# Nanobody substitutions against a Streptomyces LGFP repeat-containing protein

Target, an LGFP repeat-containing protein from Streptomyces: MFQHGIVIWHPDAAFAVYGDILDKFWATDAERRWGFPTMDEADAGPAPNGTRGRYQFFEQGLFMWSPQTGTHVVHGAIYQAFNAGGHEGVFGYPVGDEADEPGGKVQKFQNASIHWNPDRGTWTTTN

Starting nanobody, numbered sequentially along its chain: QVQLVESGGGLVQPGGSLRLSCAASGFTVSTYNMAWFRQAPGKEREGVSWLSGYARSTTYVDSVKDRFTISRHNANNTVYLQMNMLKPEDTAIYYCAADLGYQPGRDEKAWAYWGQGTQVTVSS

Folding the sequences together gives this model.
């Protein structure tokens, strides 16, 4: 049994990226899309249903993982709404990547979905 | 509109303590990255302590570690800097800053909003 990890060097600090977060990072164009990690992976908070997981910030997004949801990235305007709205303690962990919908984008979380379009900004629907 | 107002500065003897307050309006301190910077006479403004919005983690410049504590009090929308064991080298104008990025930047240029500052003087 083994896990893969790498240390990703940045001029100001070195941070390690491991496991499912590393796999997602490589699968989604790595540093070209997300930049470099800005912290080591850390424990995130509990979701309303009790899910627990891990998070790691990169220059251009927040990677979040749990055993129930896998790893998904929260970024851009949807990240701002997630952050302003109370994080995983309110929305739960992301259950999928940001996806297209008519006129905009959506990301589903365990407890809600966050939507975005250029005219309205962000809004939340309950699951 | 976003507004930050510092208070709690003053004159204190070496070894003394002060608590600075940064009262915020126009946003919720729990969702923003927050920081304290300081500027001593004739010097560039430097970061002192950082508090991330999401992660709730705190960071300090080495010269103030174990003496200063940044904290967030959501009920009154205020960030504090508890300063203990003050030294003459801590004399400066202290500024509160806020930003909505992913992680708090170390450089003052990374910060969008600033208070007007509060003077701390450590002198016998």
């Amino acid at each position: 049994m083994f896990q893969h990890g790498i240390v990703i060097w940045h001029p100001d600090a070195a941070f390690a990226v491991y496991g499912d977060i590393l796999d997602k990072f490589w699968a989604t164009d790595a540093e070209r899309r997300w930049g470099f990690p800005t912290m080591d992976e850390a424990d995130a908070g509990p979701a309303p249903n009790g899910t627990r997981g891990r998070y790691q910030f990169f220059e251009q997004g927040l990677f979040m993982w749990s055993p129930q949801t896998g790893t998904h990235v929260v970024h851009g305007a949807i990240y701002q709404a997630f952050n302003a709205g109370g994080h995983e303690g309110v929305f739960g962990y992301p259950v999928g990547d940001e996806a297209d919908e008519p006129g905009g984008k959506v990301q589903k979380f365990q407890n809600a979905s966050i939507h975005w379009n250029p005219d309205r900004g962000t809004w939340t629907t309950t699951n | 509109q976003v507004q930050l107002v510092e208070s709690g500065g003053g004159l204190v003897q070496p070894g003394g303590s002060l608590r600075l307050s940064c009262a915020a309006s126009g946003f919720t301190v729990s969702t923003y990255n927050m920081a304290w910077f300081r500027q001593a006479p004739g010097k560039e403004r430097e970061g002192v302590s950082w508090l991330s919005g999401y992660a709730r983690s705190t960071t300090y410049v080495d010269s103030v570690k174990d003496r200063f504590t940044i904290s967030r009090h959501n009920a009154n929308n205020t960030v504090y800097l508890q300063m203990n064991m003050l030294k003459p080298e801590d004399t400066a104008i202290y500024y509160c800053a806020a930003d909505l990025g992913y992680q708090p930047g170390r450089d003052e240029k990374a910060w969008a909003y600033w208070g007007q500052g509060t003077q701390v003087t450590v002198s016998s």

All structures and binding outcomes here are computational predictions, and none has been measured.

## CDR2 and CDR3

The first mutant carries Y54->R in the nanobody's CDR2. The starting design has no reliable pose, so Y54 has no assignable partners. As long as this substitution is included, the binder is predicted to underperform the start. The mutant is not confidently placed either, leaving the drop unexplained.

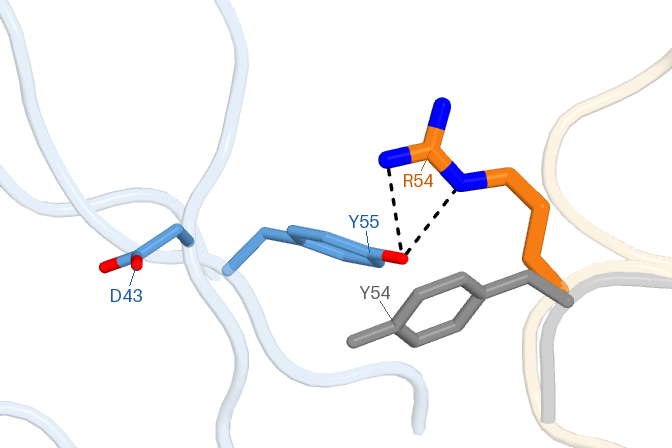
Y54->R near target D43 and Y55, with the old binder overlaid on the new pose (old side chain gray, new orange, target residues blue). The close-ups each come from a single predicted structure, whose polar contacts are dashed; the description keeps to bonds found in a majority of the models.

L100->N changes a CDR3 leucine, likewise without known partners. This variant's predicted affinity rises far above the start, and it becomes the incumbent. N100 lies against target Q80 and hydrogen-bonds to target N83. A small amide probably suits these polar helix residues better than leucine, which cannot hydrogen-bond through its side chain.

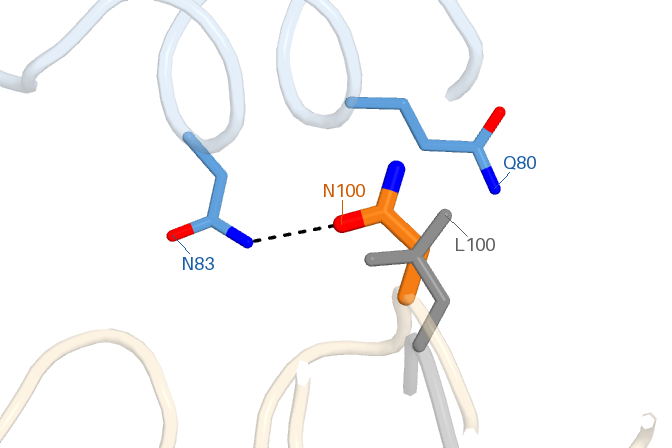
L100->N with target Q80 and N83.

Y102->Q replaces a CDR3 ring that rests on target F57, E59, Q60, G61, H75 and Y79 and hydrogen-bonds to the target backbone at Q60 and G76. The model says this greatly weakens the interface. No dependable pose remains, suggesting that this partly aromatic site needs more nonpolar surface than glutamine offers.

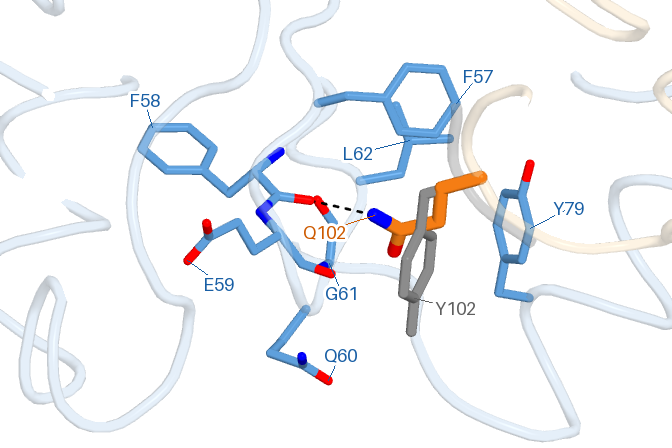
Y102->Q with target F57 through L62 and Y79.

N100->F removes the amide that meets target Q80 and N83. Swapped into the incumbent, it severely impairs predicted binding. The model cannot settle on a pose. Like leucine, phenylalanine probably fails to satisfy this polar site.

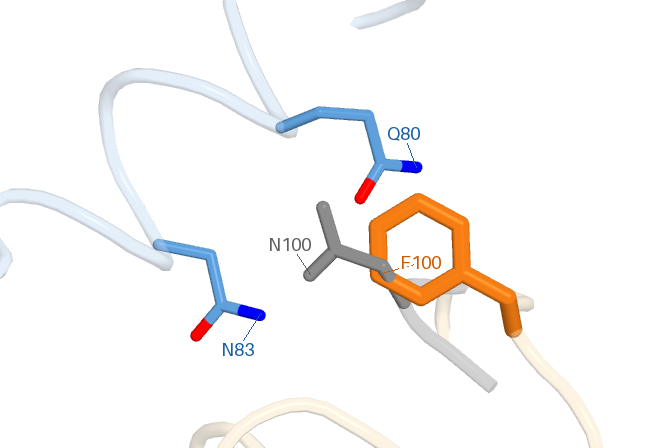
N100->F with target Q80 and N83.

Y54->F takes the hydroxyl off a tyrosine that now contacts target Y55, F57, H87 and E88, hydrogen-bonding to E88. With it included, the binder is expected to fall far short of the incumbent. The pose becomes uncertain although the ring is retained, which points to the bond with E88 as important.

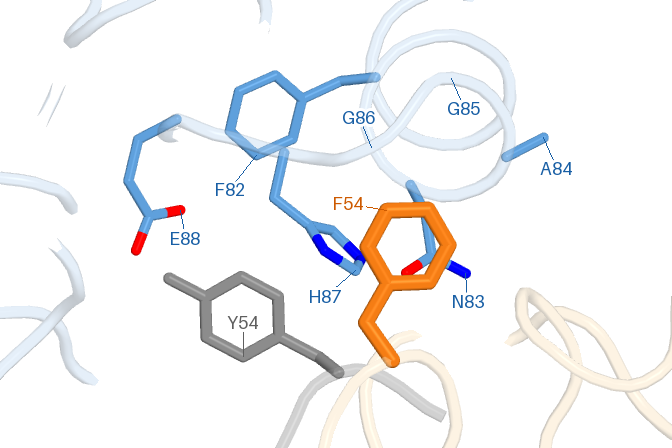
Y54->F overlaid on the incumbent's pose, near target F82 through E88.

## CDR1 and the neighboring loops

The next mutant combines T31->I, A55->P and N100->T. In CDR1, T31 touches target A84 and hydrogen-bonds through its backbone to target N83. Binder A55 grazes target Y55, and N100 meets target Q80 and N83. Predicted affinity sinks far below the incumbent, with no reliable pose. Losing the N100 amide is a plausible cause, but the substitutions cannot be separated.

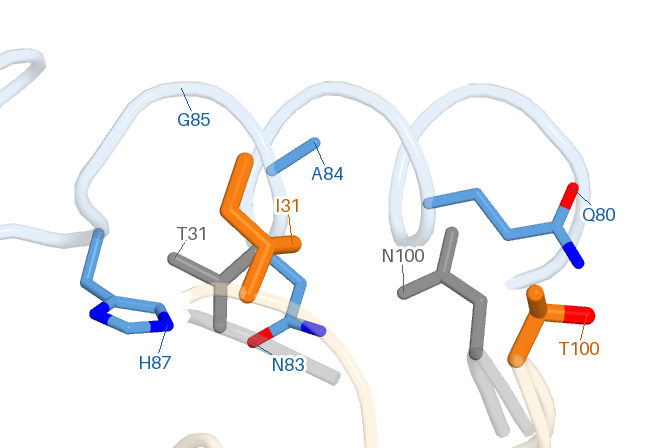
T31->I and N100->T overlaid on the incumbent's pose, near target Q80, N83, A84 and H87.

T31->N, Y54->H and Q103->E arrive together. T31 sits at target N83 and A84, Y54 bonds to target E88, and Q103 in CDR3 hydrogen-bonds to target T38 while touching F57. The model says the combination leaves a much weaker interface, which it cannot place confidently. Histidine may not reach E88, and glutamate cannot donate hydrogen bonds as glutamine does, but neither effect is isolated here.

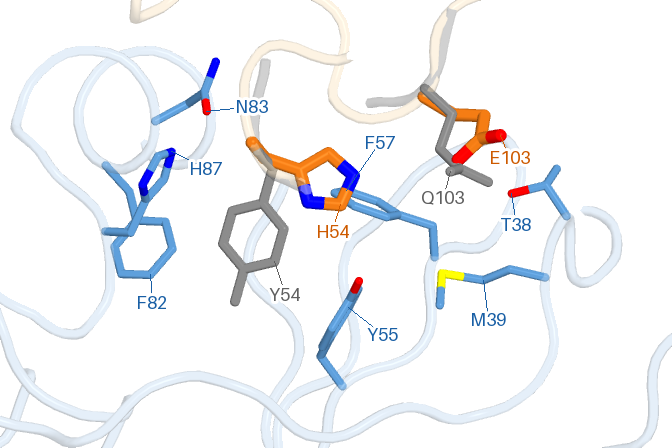
Y54->H and Q103->E overlaid on the incumbent's pose, near target T38, Y55, F57 and H87.

T31->N alone replaces the threonine beside target N83 and A84. Swapped into the incumbent, it boosts predicted binding and is carried forward. N31 keeps the backbone bond to N83, lies against target N83, A84 and H87, and adds a hydrogen bond to the A84 backbone. Its amide probably suits the exposed backbone at this helix end. The preceding loss therefore more likely involves its companion substitutions.

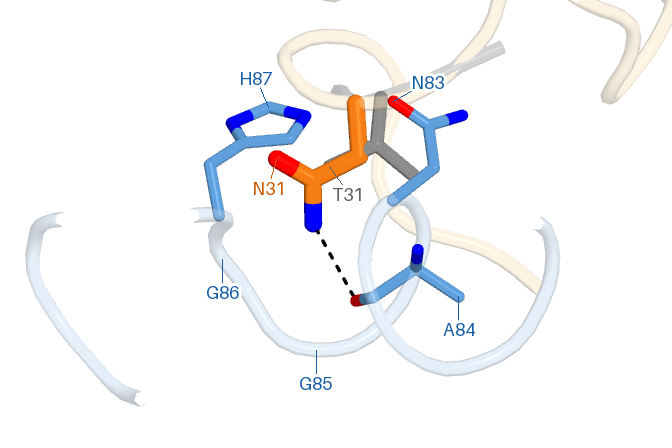
T31->N with target N83 through H87.

N31->Q, Y54->V and G101->W alter that asparagine, the tyrosine bonded to target E88, and a CDR3 glycine whose backbone hydrogen-bonds to target Y79. As long as these are included, the binder is predicted to lag far behind the incumbent. No convincing pose emerges. Valine cannot bond to E88 and tryptophan may crowd the backbone contact, though their shares are unknown.

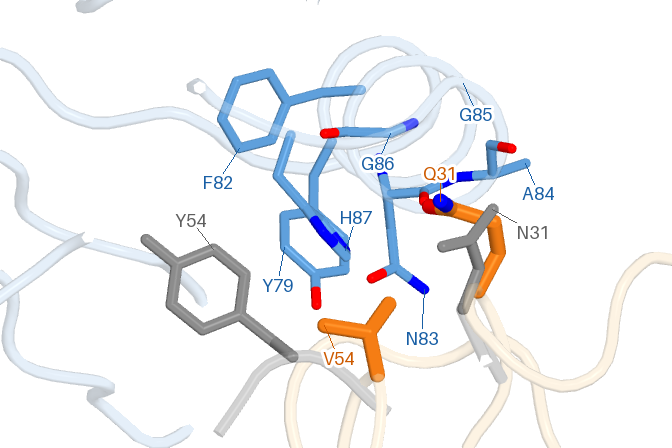
Y54->V and N31->Q overlaid on the incumbent's pose, near target Y79 and F82 through H87.

Y32->L, G53->T and Y54->W change two residues that only brush target A84 and H87, respectively, plus the tyrosine nestled among target Y55, F57, L62, H87 and E88. This variant's computed affinity drops far below the incumbent, and its placement is unreliable. Added bulk at neighboring CDR2 positions may fit poorly, but no single substitution can be blamed.

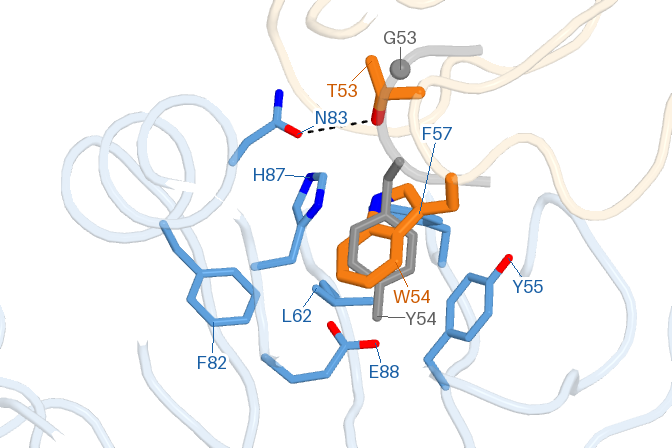
Y54->W and G53->T with target Y55, F57, L62, H87 and E88.

## The target's aromatic patch and polar helix

Y54->F, N100->D and Y102->H alter the binder residues facing target E88, Q80 and N83, and F57 and Y79, respectively. The model says they sharply weaken the interface, and it finds no trustworthy pose. Y54->F was already very damaging alone, so this reveals little about the other two.

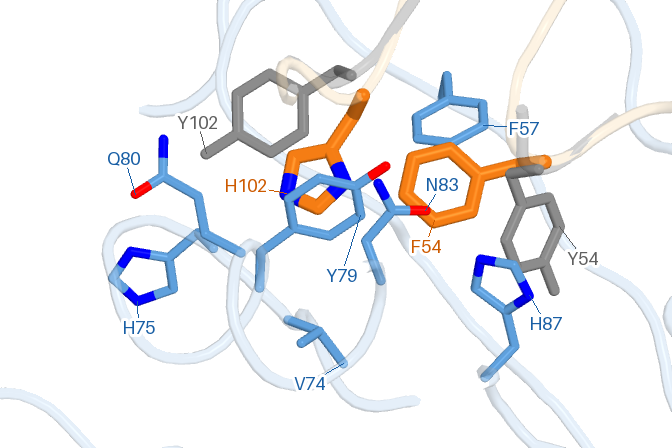
Y102->H and Y54->F overlaid on the incumbent's pose, near target F57, H75, Y79 and H87.

Y54->H by itself shortens the side chain that lies on target Y55 and F57 and bonds to E88. Swapped into the incumbent, it badly impairs predicted binding and leaves the pose unresolved. Polarity alone seems insufficient: the hydrogen-bond donor probably needs more reach.

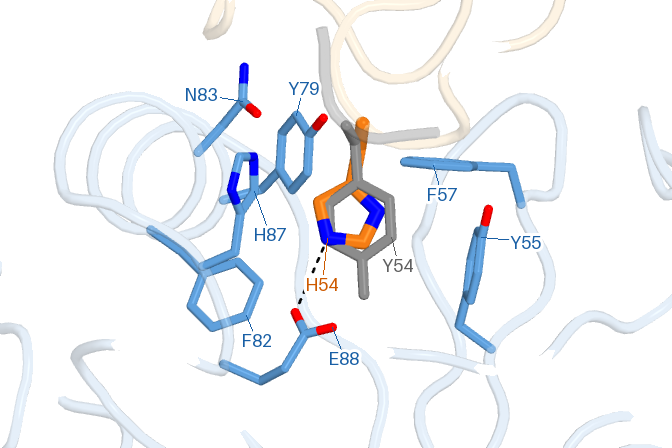
Y54->H with target Y55, F57, H87 and E88.

Y32->F, Y54->R and Y102->L replace the tyrosines that skim target A84, bond to target E88, and cover target F57 and Y79. With these included, the binder is predicted to outbind the incumbent, and all are kept. F32 settles against A84. R54 forms a salt bridge with E88, still contacts target Y55, F57 and H87, and bonds to Y55 through its backbone. L102 rests on target F57, Q60, G61 and Y79 without tyrosine's hydrogen bonds. Binder Q103 trades its bond to the target backbone at T38 for one at E59, while N31 loses A84.

Arginine plausibly supplies the long donor that position 54 needs, and leucine the nonpolar surface at 102, but the gain belongs to the set. Y54->R was unfavorable in the starting design, so its value apparently depends on context.

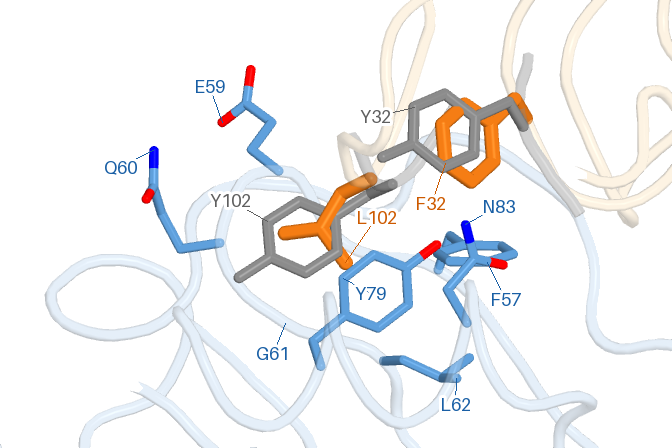
Y102->L and Y32->F with target F57, Q60, G61, Y79 and N83.

N100->M replaces the asparagine that hydrogen-bonds to target N83 and the Q80 backbone. This variant's predicted affinity falls far below the incumbent, without a credible pose. Methionine joins leucine and phenylalanine in suggesting that hydrophobic packing cannot replace those bonds.

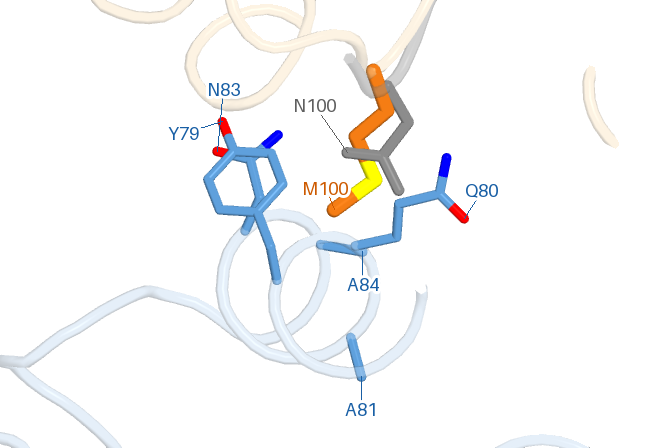
N100->M overlaid on the incumbent's pose, near target Y79, Q80, N83 and A84.

## The edges of the interface

R56->D and S57->I change CDR2 residues with no consistent target contact. The model says the pair strengthens the interface, making this the incumbent. D56 still has no steady partner, I57 only grazes target W9 and M39, and R54 loses its backbone bond to target Y55. These contacts do not readily explain the gain.

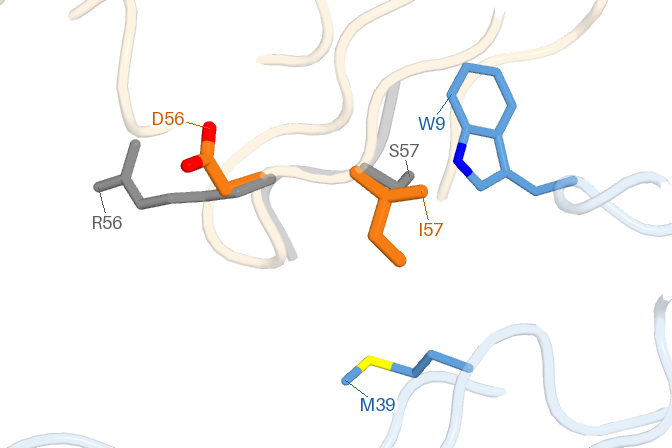
S57->I and R56->D with target W9 and M39.

R54->H and I57->L replace the arginine paired with target E88 and the isoleucine near target W9 and M39. Swapped into the incumbent, they greatly impair predicted binding. The pose shifts: H54 retains only target F57, L57 meets target W9 and H10, and binder W50, S52 and P104 gain contacts at target V7 or W9. Meanwhile N31 loosens from target N83 and G101 loses target Y79. The missing salt bridge is the likelier cause, given histidine's earlier result, though it is not isolated.

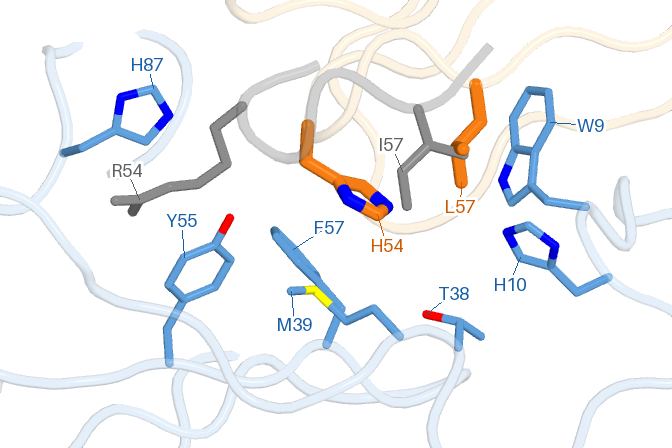
R54->H and I57->L with target W9, H10, M39, F57 and H87.

N31->D and G101->E put acids in place of the asparagine at target N83 and H87 and the glycine bonded to target Y79. As long as both are included, the binder is expected to underperform the incumbent, and neither is kept. D31 retains H87 and its own backbone bond to N83, but loses the bond to N83's backbone, probably because aspartate lacks the amide donor. E101 bonds to target Q80 instead of Y79, and binder Q103 shifts its hydrogen bonding from target E59 to T38 and F58. Either substitution could account for the decline.

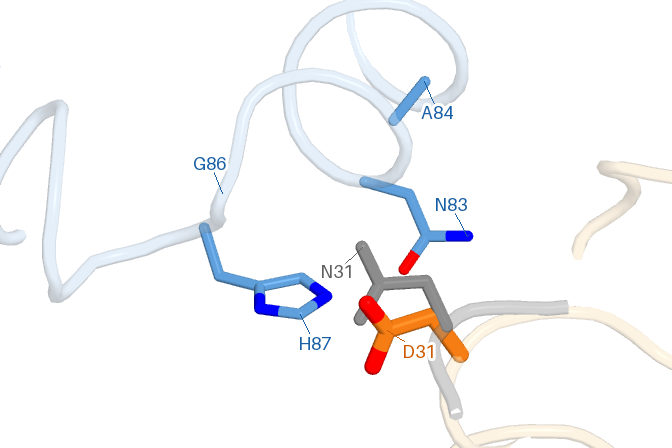
N31->D with target N83, A84, G86 and H87.

## What the target asks of a binder

The best design carries T31->N, Y32->F, Y54->R, R56->D, S57->I, L100->N and Y102->L. It has a confidently modelled interface and is predicted to bind far better than the start.

Final nanobody: QVQLVESGGGLVQPGGSLRLSCAASGFTVSNFNMAWFRQAPGKEREGVSWLSGRADITTYVDSVKDRFTISRHNANNTVYLQMNMLKPEDTAIYYCAADNGLQPGRDEKAWAYWGQGTQVTVSS

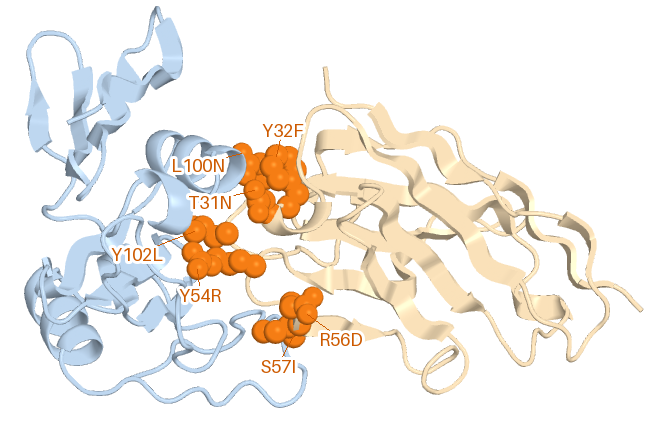
The final complex, with the target pale blue, the binder pale orange and side chains that differ from the start as orange spheres.

The predictions favor small amides along the target's helix: binder N100 against Q80 and N83, and N31 against N83 and H87. At binder position 54 they favor a long hydrogen-bond donor, tyrosine or arginine, that lies across target Y55 and F57 and reaches E88. Position 102 suits nonpolar bulk, tyrosine or leucine, against target F57 and Y79.

In support, binder F32 covers target A84, A55 touches target M39, Q103 meets target T38 and E59, and W50, T59 and P104 gather around target W9. The D56 and I57 pair is favored for unclear reasons. Glycine is the cautious choice at 101, where the backbone bonds to target Y79, although its replacements appear only in combinations.

The predictions argue most clearly against hydrophobic side chains at 100, phenylalanine or histidine at 54, and glutamine at 102.